Mutational analysis of a minibinder against a plant VPS52 homolog

The target was the vacuolar protein sorting-associated protein 52 homolog from Mesangiospermae.

Target sequence: MLLFLQEELLLEHFSDLIKFVKTRASEDTTSSSERAITVSEVEPLVKDFGSRWKAAIELMHNDVITSFSNFLCGMDILRAALTQLLLYYTRLSDCIKRIVGGSSLNKDLVSISSIMYEIRKYSRTF

Starting sequence of the 64-residue minibinder: MNLSPESRARVEEFLKDIPIPVGYVHQGGSLDYIREFLREEEGFTEEEIEAILEVIREKVAELN

Predicted structure:
């Protein structure tokens, strides 16, 4: 049986977000003026997340249920994946606060609070 | 904390299974986002929120 790890489960649904956070947003250098992140670069990520995130979380939950015969093992993987999703999205949200003109995206940002609320609906635990 | 019996019951029900908030904070997530969630989405009072956050802090410390 193929076992989906938490990172692989996330990559099936949020690969562009994860790639951005791991490469562009994880650079802590304040000397990033030659590599400054722009609104146009992040806007597709923000808008895509805003349109898909609830459905993607539901799909992650369904993938776990159908892929694991051991319910507790599957739920542990889902909980780990959802925790990482919150952390990746937090990094994106914090990154946007540092972008010149990033406040223009505030209306499109899903709040971390909303994500936490939705997660409780699917996992039966939080 | 001076929680009413009703507030204590709400808090204890929420705290029965909280691996995601604990994991989030343990890995560097801000308690401020959890506070906002408890206030805005779940409607807990400030006293209830502080009781919940204290338990989360304790559980995170147990993981270190």
């Amino acid at each position: 049986m193929l076992l989906f790890l938490q990172e692989e489960l996330l990559l099936e649904h949020f690969s562009d977000l994860i790639k951005f956070v791991k490469t562009r947003a994880s650079e802590d250098t304040t000397s990033s003026s030659e590599r400054a992140i722009t609104v146009s670069e992040v806007e597709p990520l923000v808008k895509d997340f805003g349109s898909r995130w609830k459905a993607a979380i539901e799909l992650m939950h369904n993938d776990v249920i159908t892929s694991f015969s051991n319910f507790l093992c599957g739920m542990d993987i889902l909980r780990a994946a959802l925790t990482q999703l919150l952390l990746y999205y937090t990094r994106l949200s914090d990154c946007i606060k540092r972008i010149v003109g990033g406040s223009s995206l505030n209306k499109d940002l899903v709040s971390i609070s909303s994500i936490m609320y939705e997660i409780r609906k699917y996992s039966r635990t939080f | 904390m001076n929680l009413s019996p009703e507030s204590r019951a709400r808090v204890e029900e929420f705290l029965k299974d909280i691996p995601i908030p604990v994991g989030y904070v343990h890995q560097g997530g801000s308690l401020d986002y959890i506070r906002e969630f408890l206030r805005e989405e779940e409607g807990f009072t400030e006293e209830e929120i502080e009781a919940i956050l204290e338990v989360i802090r304790e559980k995170v410390a147990e993981l270190n």

All structures and binding effects described here are computed estimates and would need to be confirmed by experiment.

The first variant carried Q27N, in helix 1 of the binder. Its predicted hold on the target was neither tighter nor looser than that of the baseline, the best design so far and here the starting sequence. Q27 had hydrogen-bonded to target Q84 and rested against target L87. The shorter asparagine kept only the L87 contact, suggesting that the hydrogen bond was dispensable. The mutation was not retained.

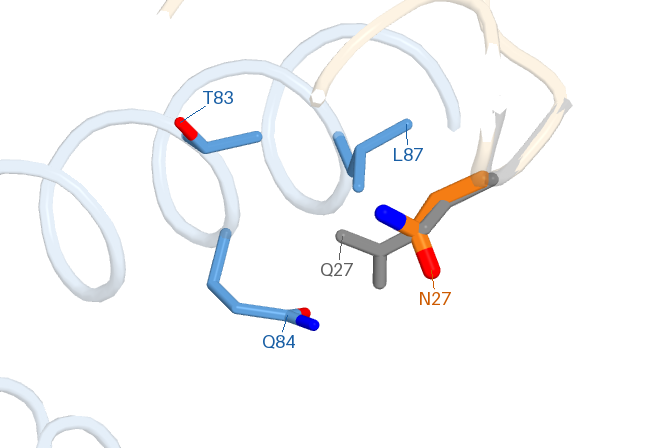
Q27N beside target T83, Q84 and L87, with the old side chain in gray, the new one in orange and target residues in blue. Dashes in these pictures mark polar contacts in a single prediction; the text counts only contacts that most of the models share.

With D17I, also in helix 1, the predicted affinity fell. The aspartate had formed a salt bridge with target R79, whereas isoleucine lay against target R120. A hydrocarbon side chain was probably a poor match for this arginine-rich patch, which offers charges and hydrogen bonds to a polar partner.

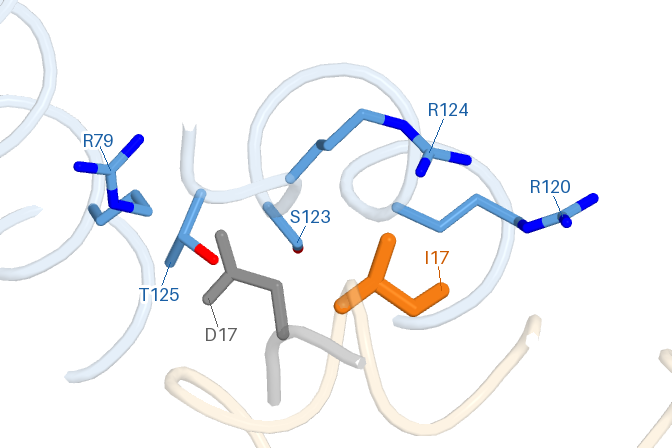
D17I among target R79, R120, S123 and R124.

The binder bearing I20M, in helix 1, performed like the baseline in the predictions. I20 had packed against target R79 and I119. Methionine kept I119 and exchanged R79 for L86, M116 and R120, while binder F14 gained a backbone hydrogen bond to target R120 and binder Y24 packed against target T90. The site apparently accepted a flexible hydrophobic chain, but the added contacts brought no net benefit, and isoleucine stayed.

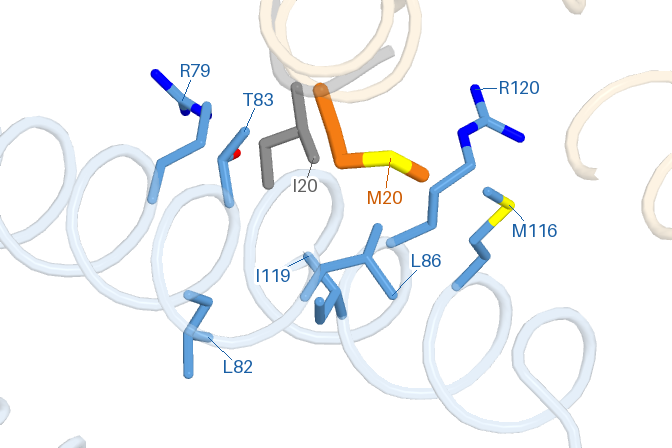
I20M with target R79, L86, M116, I119 and R120.

When I18W was introduced into helix 1, the computed affinity dropped. I18 had made no consistent contact with the target, and tryptophan reached target M116, I119 and R120. These new contacts did not explain the decline, although the large ring may have been awkward to accommodate between the helices.

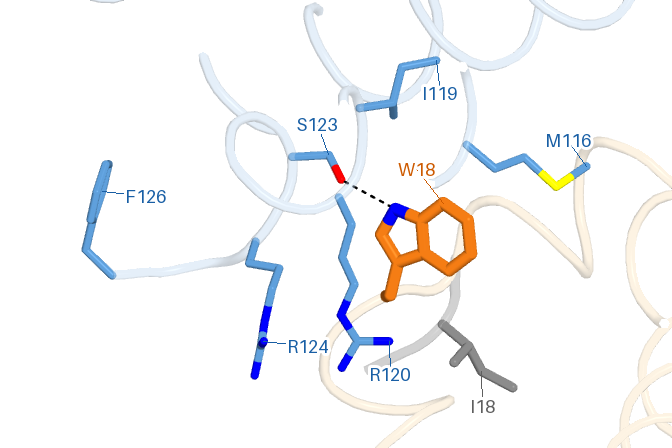
I18W near target M116, I119 and R120.

In terms of predicted binding, E42K in helix 2 made the binder inferior to the baseline. The glutamate had formed a salt bridge with target R120, and lysine found no stable partner. Reversing the charge presumably turned an attraction to the arginine into a repulsion.

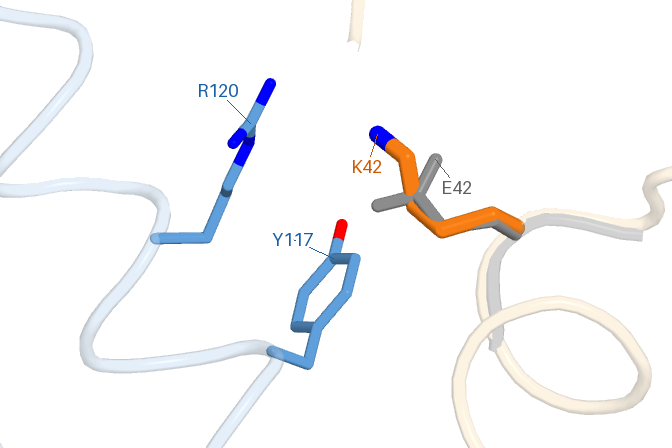
E42K opposite target Y117 and R120.

The mutation I20F was predicted to be highly detrimental to binding. Phenylalanine kept the contact with target I119 but touched T83 in place of R79, and binder D17 gained a salt bridge to target R120 and a contact with R124. Since methionine had been tolerated here, the likely difficulty was the shape of a broad, rigid ring in a site suited to aliphatic chains.

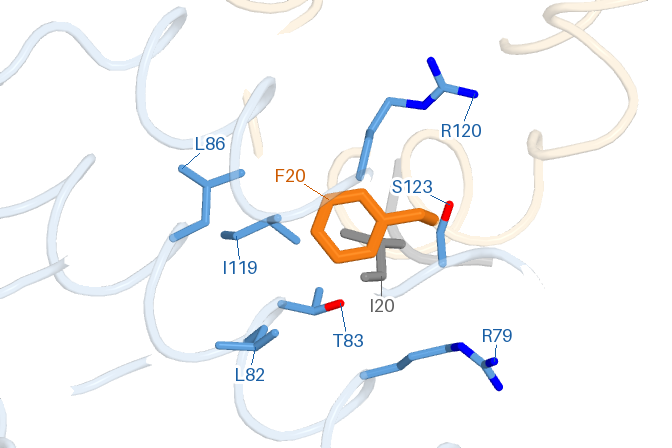
I20F among target R79, T83, L86 and I119.

The next variant combined Y33D/E42Y, both in helix 2, and its modelled hold on the target was about unchanged. Y33 had packed against target T90 and I112 and hydrogen-bonded to D94, whereas aspartate touched only I112. Tyrosine at position 42 gave up the salt bridge to target R120 and lay against Y117. In helix 1, E13 gained a salt bridge to target R124, K16 packed against that arginine, D17 made a backbone hydrogen bond to target S123, and F14 left target R120. The gains may have offset the losses, but the two mutations could not be judged separately, and neither was kept.

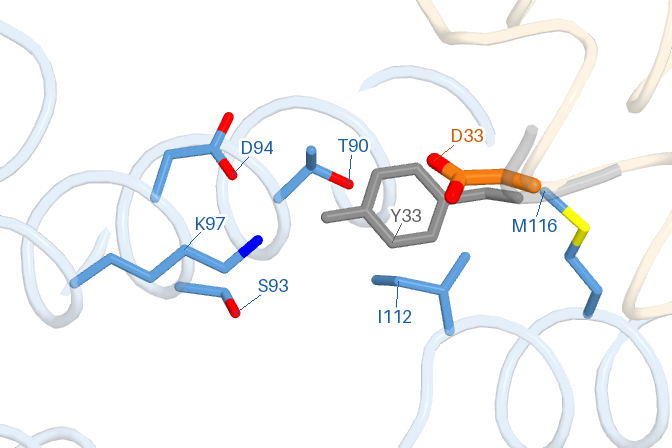
Y33D with target T90, D94 and I112.

With E36A, in helix 2, the predicted affinity stayed where it was. Both glutamate and alanine only grazed target S113, and binder D17 picked up a contact with target S123. This peripheral side chain seemed to contribute little, and the baseline was unchanged.

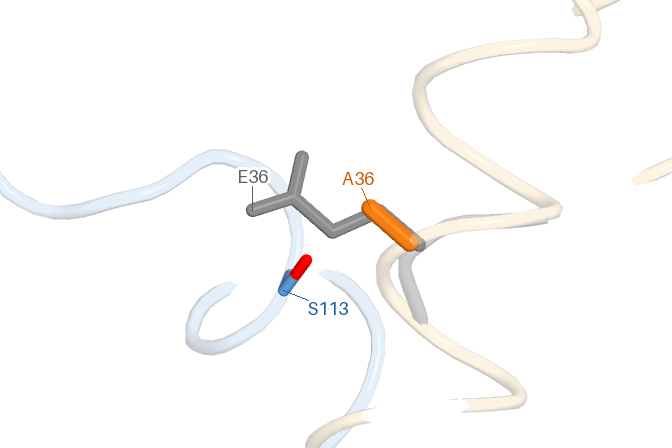
E36A beside target S113.

The binder bearing D17Q/G23Y, both in helix 1, was predicted to match the baseline. Glutamine lost the salt bridge to target R79 and rested against R124, while tyrosine packed against target T83, which the glycine had scarcely reached. Either a neutral polar residue sufficed at position 17, where isoleucine had not, or the tyrosine compensated for the lost charge. The pair was not adopted.

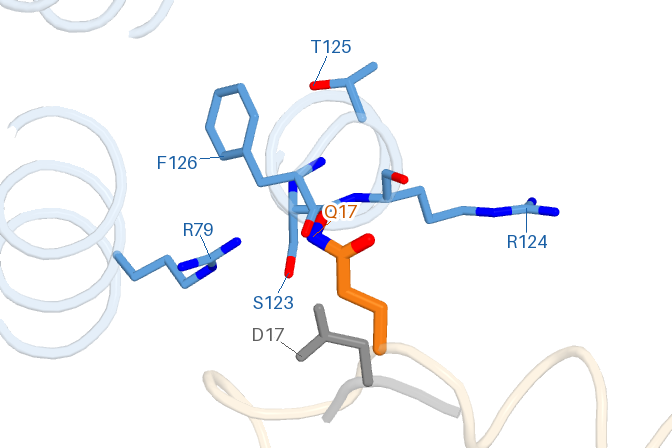
D17Q with target R79, S123 and R124.

When I34E was placed in helix 2, the expected affinity fell sharply. I34 had packed against target M116, and the variant could not be positioned reliably on the target. Burying a carboxylate against methionine is costly and might also have disturbed the packing of the binder's own helices.

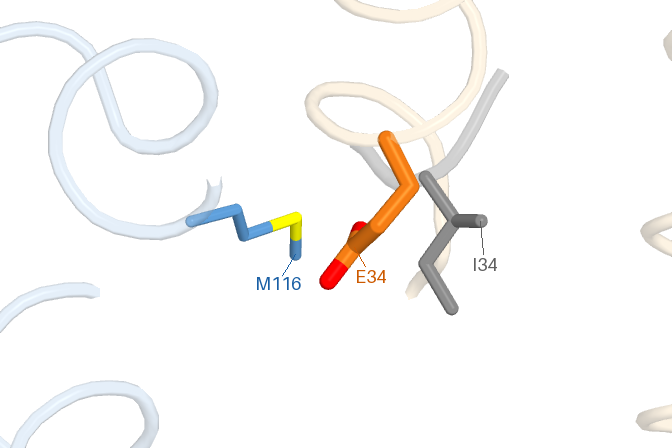
I34E beside target M116, with the variant laid onto the baseline pose.

For predicted binding, Q27M left the binder inferior to the baseline. Like asparagine, methionine kept the contact with target L87 and lost the hydrogen bond to Q84, so that loss alone could not account for the result. A long nonpolar chain may simply have suited this partly polar site less well than a short amide.

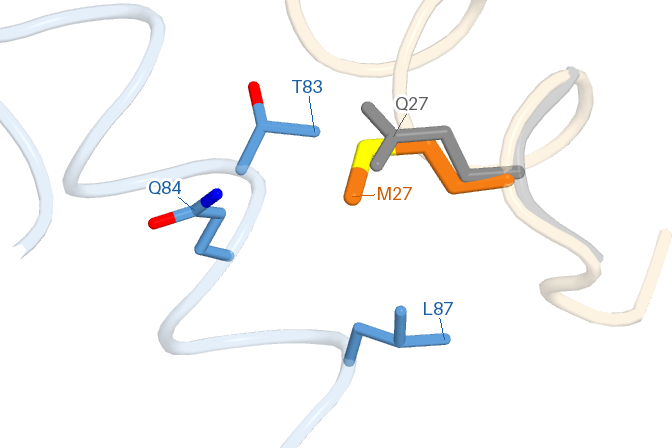
Q27M with target T83, Q84 and L87.

Applied to helix 2, E41Y was predicted to be beneficial for binding. The glutamate had lain against target S113 and Y117 without forming a salt bridge. Tyrosine kept both contacts and extended to target S114. Binder Y33 gained a backbone hydrogen bond to target S113 while losing its contacts with T90 and D94. An aromatic ring with a hydroxyl plausibly covered this uncharged serine and tyrosine surface better than a carboxylate did. This variant became the baseline.

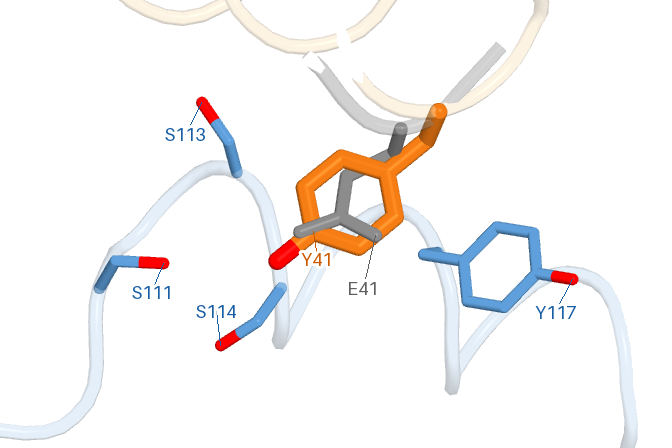
E41Y against target S111, S113, S114 and Y117.

On this background, G29L/F37Y gave a looser predicted hold on the target. G29, in the loop between helices 1 and 2, had only brushed target L87, and leucine reached T90. In helix 2, tyrosine preserved the contacts of F37 with target S113, M116 and Y117, including the backbone hydrogen bond to S113, but lost R120 and F126. Binder F14 and I20 also left target F126, and I20 left R79. A new salt bridge from binder D17 to target R124, and packing of binder Y24 and Y33 against target T83 and T90 respectively, apparently did not compensate. This variant alone could not show which mutation was responsible.

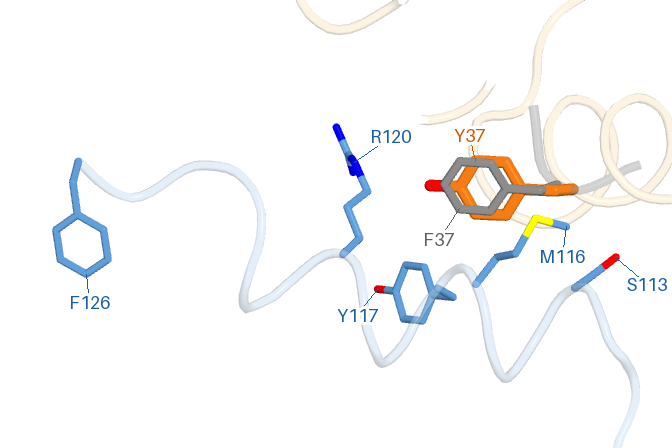
F37Y with target S113, M116, Y117, R120 and F126.

With E42G, the computed affinity fell steeply. Glycine removed the side chain that had paired with target R120, and no dependable binding pose emerged. Unlike the tyrosine tried earlier, it offered no substitute packing, and its flexibility may also have weakened helix 2.

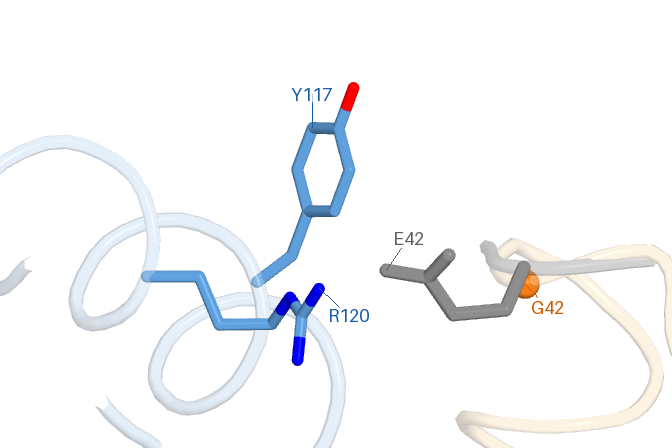
E42G near target Y117 and R120, with the variant laid onto the baseline pose.

The binder bearing G29L alone was predicted to underperform the baseline by a wide margin. Leucine packed against target L87 and T90, where glycine had made almost no contact. Binder D17, Y24 and Y33 gained the same contacts as in the double mutant, while F14 lost target R120 and F126, and I20 lost target R79. The loop may have needed the backbone freedom or small size of glycine. G29L was thus sufficient to lower predicted binding, and F37Y need not have been harmful.

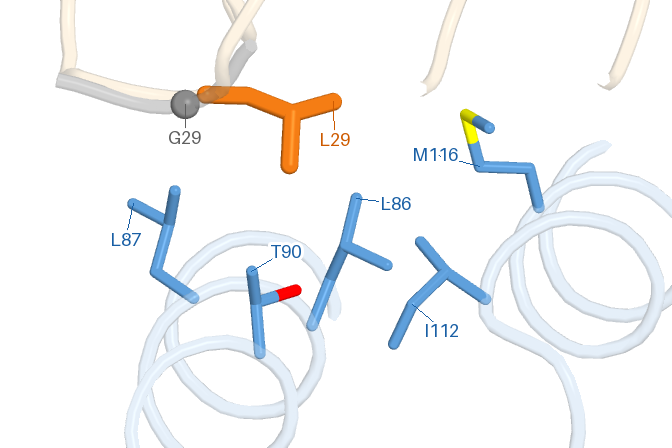
G29L beside target L86, L87 and T90.

When P21F/Q27S was introduced into helix 1, the predicted affinity rose. P21 had touched target F126, whereas phenylalanine packed against M116 and R120. Serine kept the contact with target L87 without the hydrogen bond to Q84. Binder E13 gained a salt bridge to target R124, and binder K16 lay against that arginine despite their like charges, while binder F14, I20 and F37 all left target F126. The ring may have filled out the hydrophobic centre of the interface, and replacing proline may have steadied the helix, but neither mutation was tested alone. Both were carried into the new baseline.

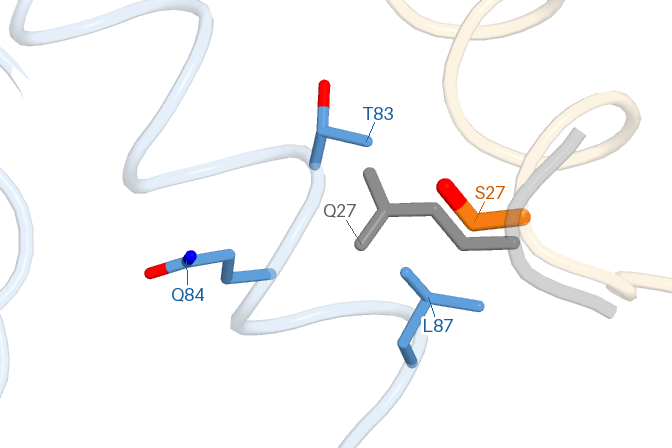
Q27S with target T83, Q84 and L87.

In predicted binding, Y24L/Y33V was far inferior to this baseline. Y24, in helix 1, had packed against target L86, L87 and M116 and hydrogen-bonded to T90. Y33, in helix 2, had covered target I112 and M116 and made a backbone hydrogen bond to S113. With the smaller aliphatic residues, the complex could not be modelled with confidence. The earlier tolerance of Y33D cast suspicion on position 24, although that variant had a different background and a second mutation.

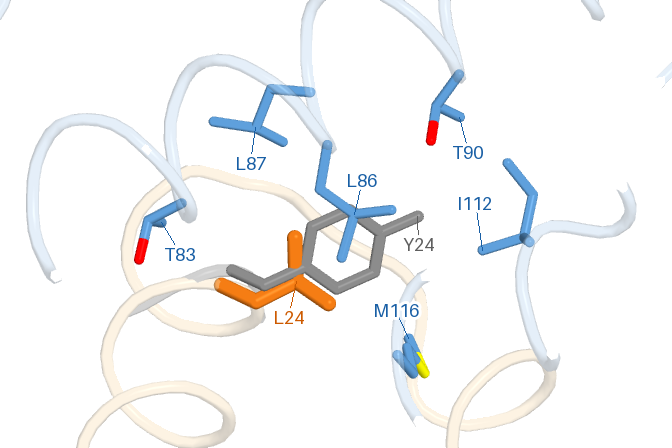
Y24L among target L86, L87, T90 and M116.

The pair Y24M/E42Q was predicted to be severely detrimental to binding, and it yielded no reliable pose. Methionine lacked the ring and hydroxyl that Y24 had presented to target L86, L87, M116 and T90. Glutamine lacked the charge with which E42, lying against target Y117 and R120, had paired with the arginine. Either loss could have contributed, though the result again fitted an important role for Y24.

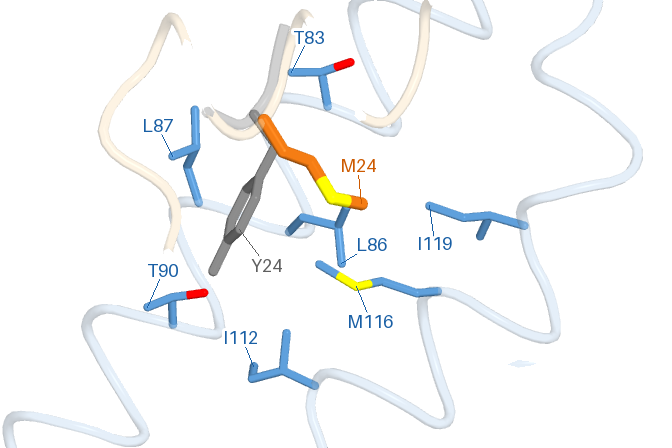
Y24M among target L86, L87, T90 and M116, with the variant laid onto the baseline pose.

The mutation D17P made the modelled hold on the target much looser. In this baseline, D17 packed against target R120, formed salt bridges with R120 and R124, and made a backbone hydrogen bond to S123. Proline kept the backbone bond and touched S123 and R124, but lost the salt bridges. Binder P19 also left target T125, I20 lost its backbone hydrogen bond to target S123, and E42 left target Y117. Proline probably both distorted helix 1 and deprived the arginines of a polar partner.

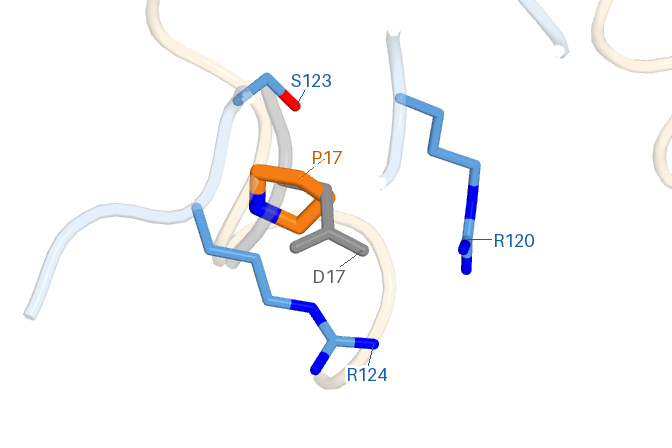
D17P with target R120, S123 and R124.

The best design overall was therefore P21F/Q27S/E41Y, which had a confidently modelled interface and was predicted to bind far better than the starting binder.

Final sequence: MNLSPESRARVEEFLKDIPIFVGYVHSGGSLDYIREFLREYEGFTEEEIEAILEVIREKVAELN

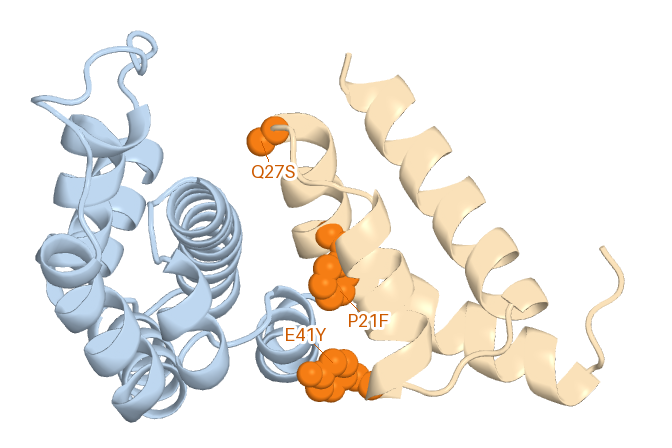
The final complex, with the target in pale blue, the binder in pale orange and the side chains that differ from the start as orange spheres.

Taken together, the predictions favored a binder that covered the target's hydrophobic surface around L86, L87, I112, M116 and I119 with well-fitted side chains. On the binder, this meant an aliphatic residue at position 20, a hydrophobic one at 34, aromatic rings at 21 and 37, and tyrosine at 24, where it also hydrogen-bonded to target T90. The clearest single gain was tyrosine at position 41, which lay over target S113, S114 and Y117 and hydrogen-bonded to S111 in the final model. Target R120 and R124 were met by the acidic binder residues E13, D17 and E42, although glutamine at 17 and tyrosine at 42 were each tolerated within a double mutant. Position 27 appeared to suit a small polar residue, and position 36 tolerated alanine.

The predictions disfavored a charge at binder position 34, lysine or glycine at 42, isoleucine or proline at 17, methionine at 27, and large rings at 18 or 20. They also argued for keeping the loop glycine at 29 and, less directly, the tyrosine at 24. Added contacts did not by themselves improve predicted binding, which appeared to depend on how well each side chain matched the shape and polarity of its site.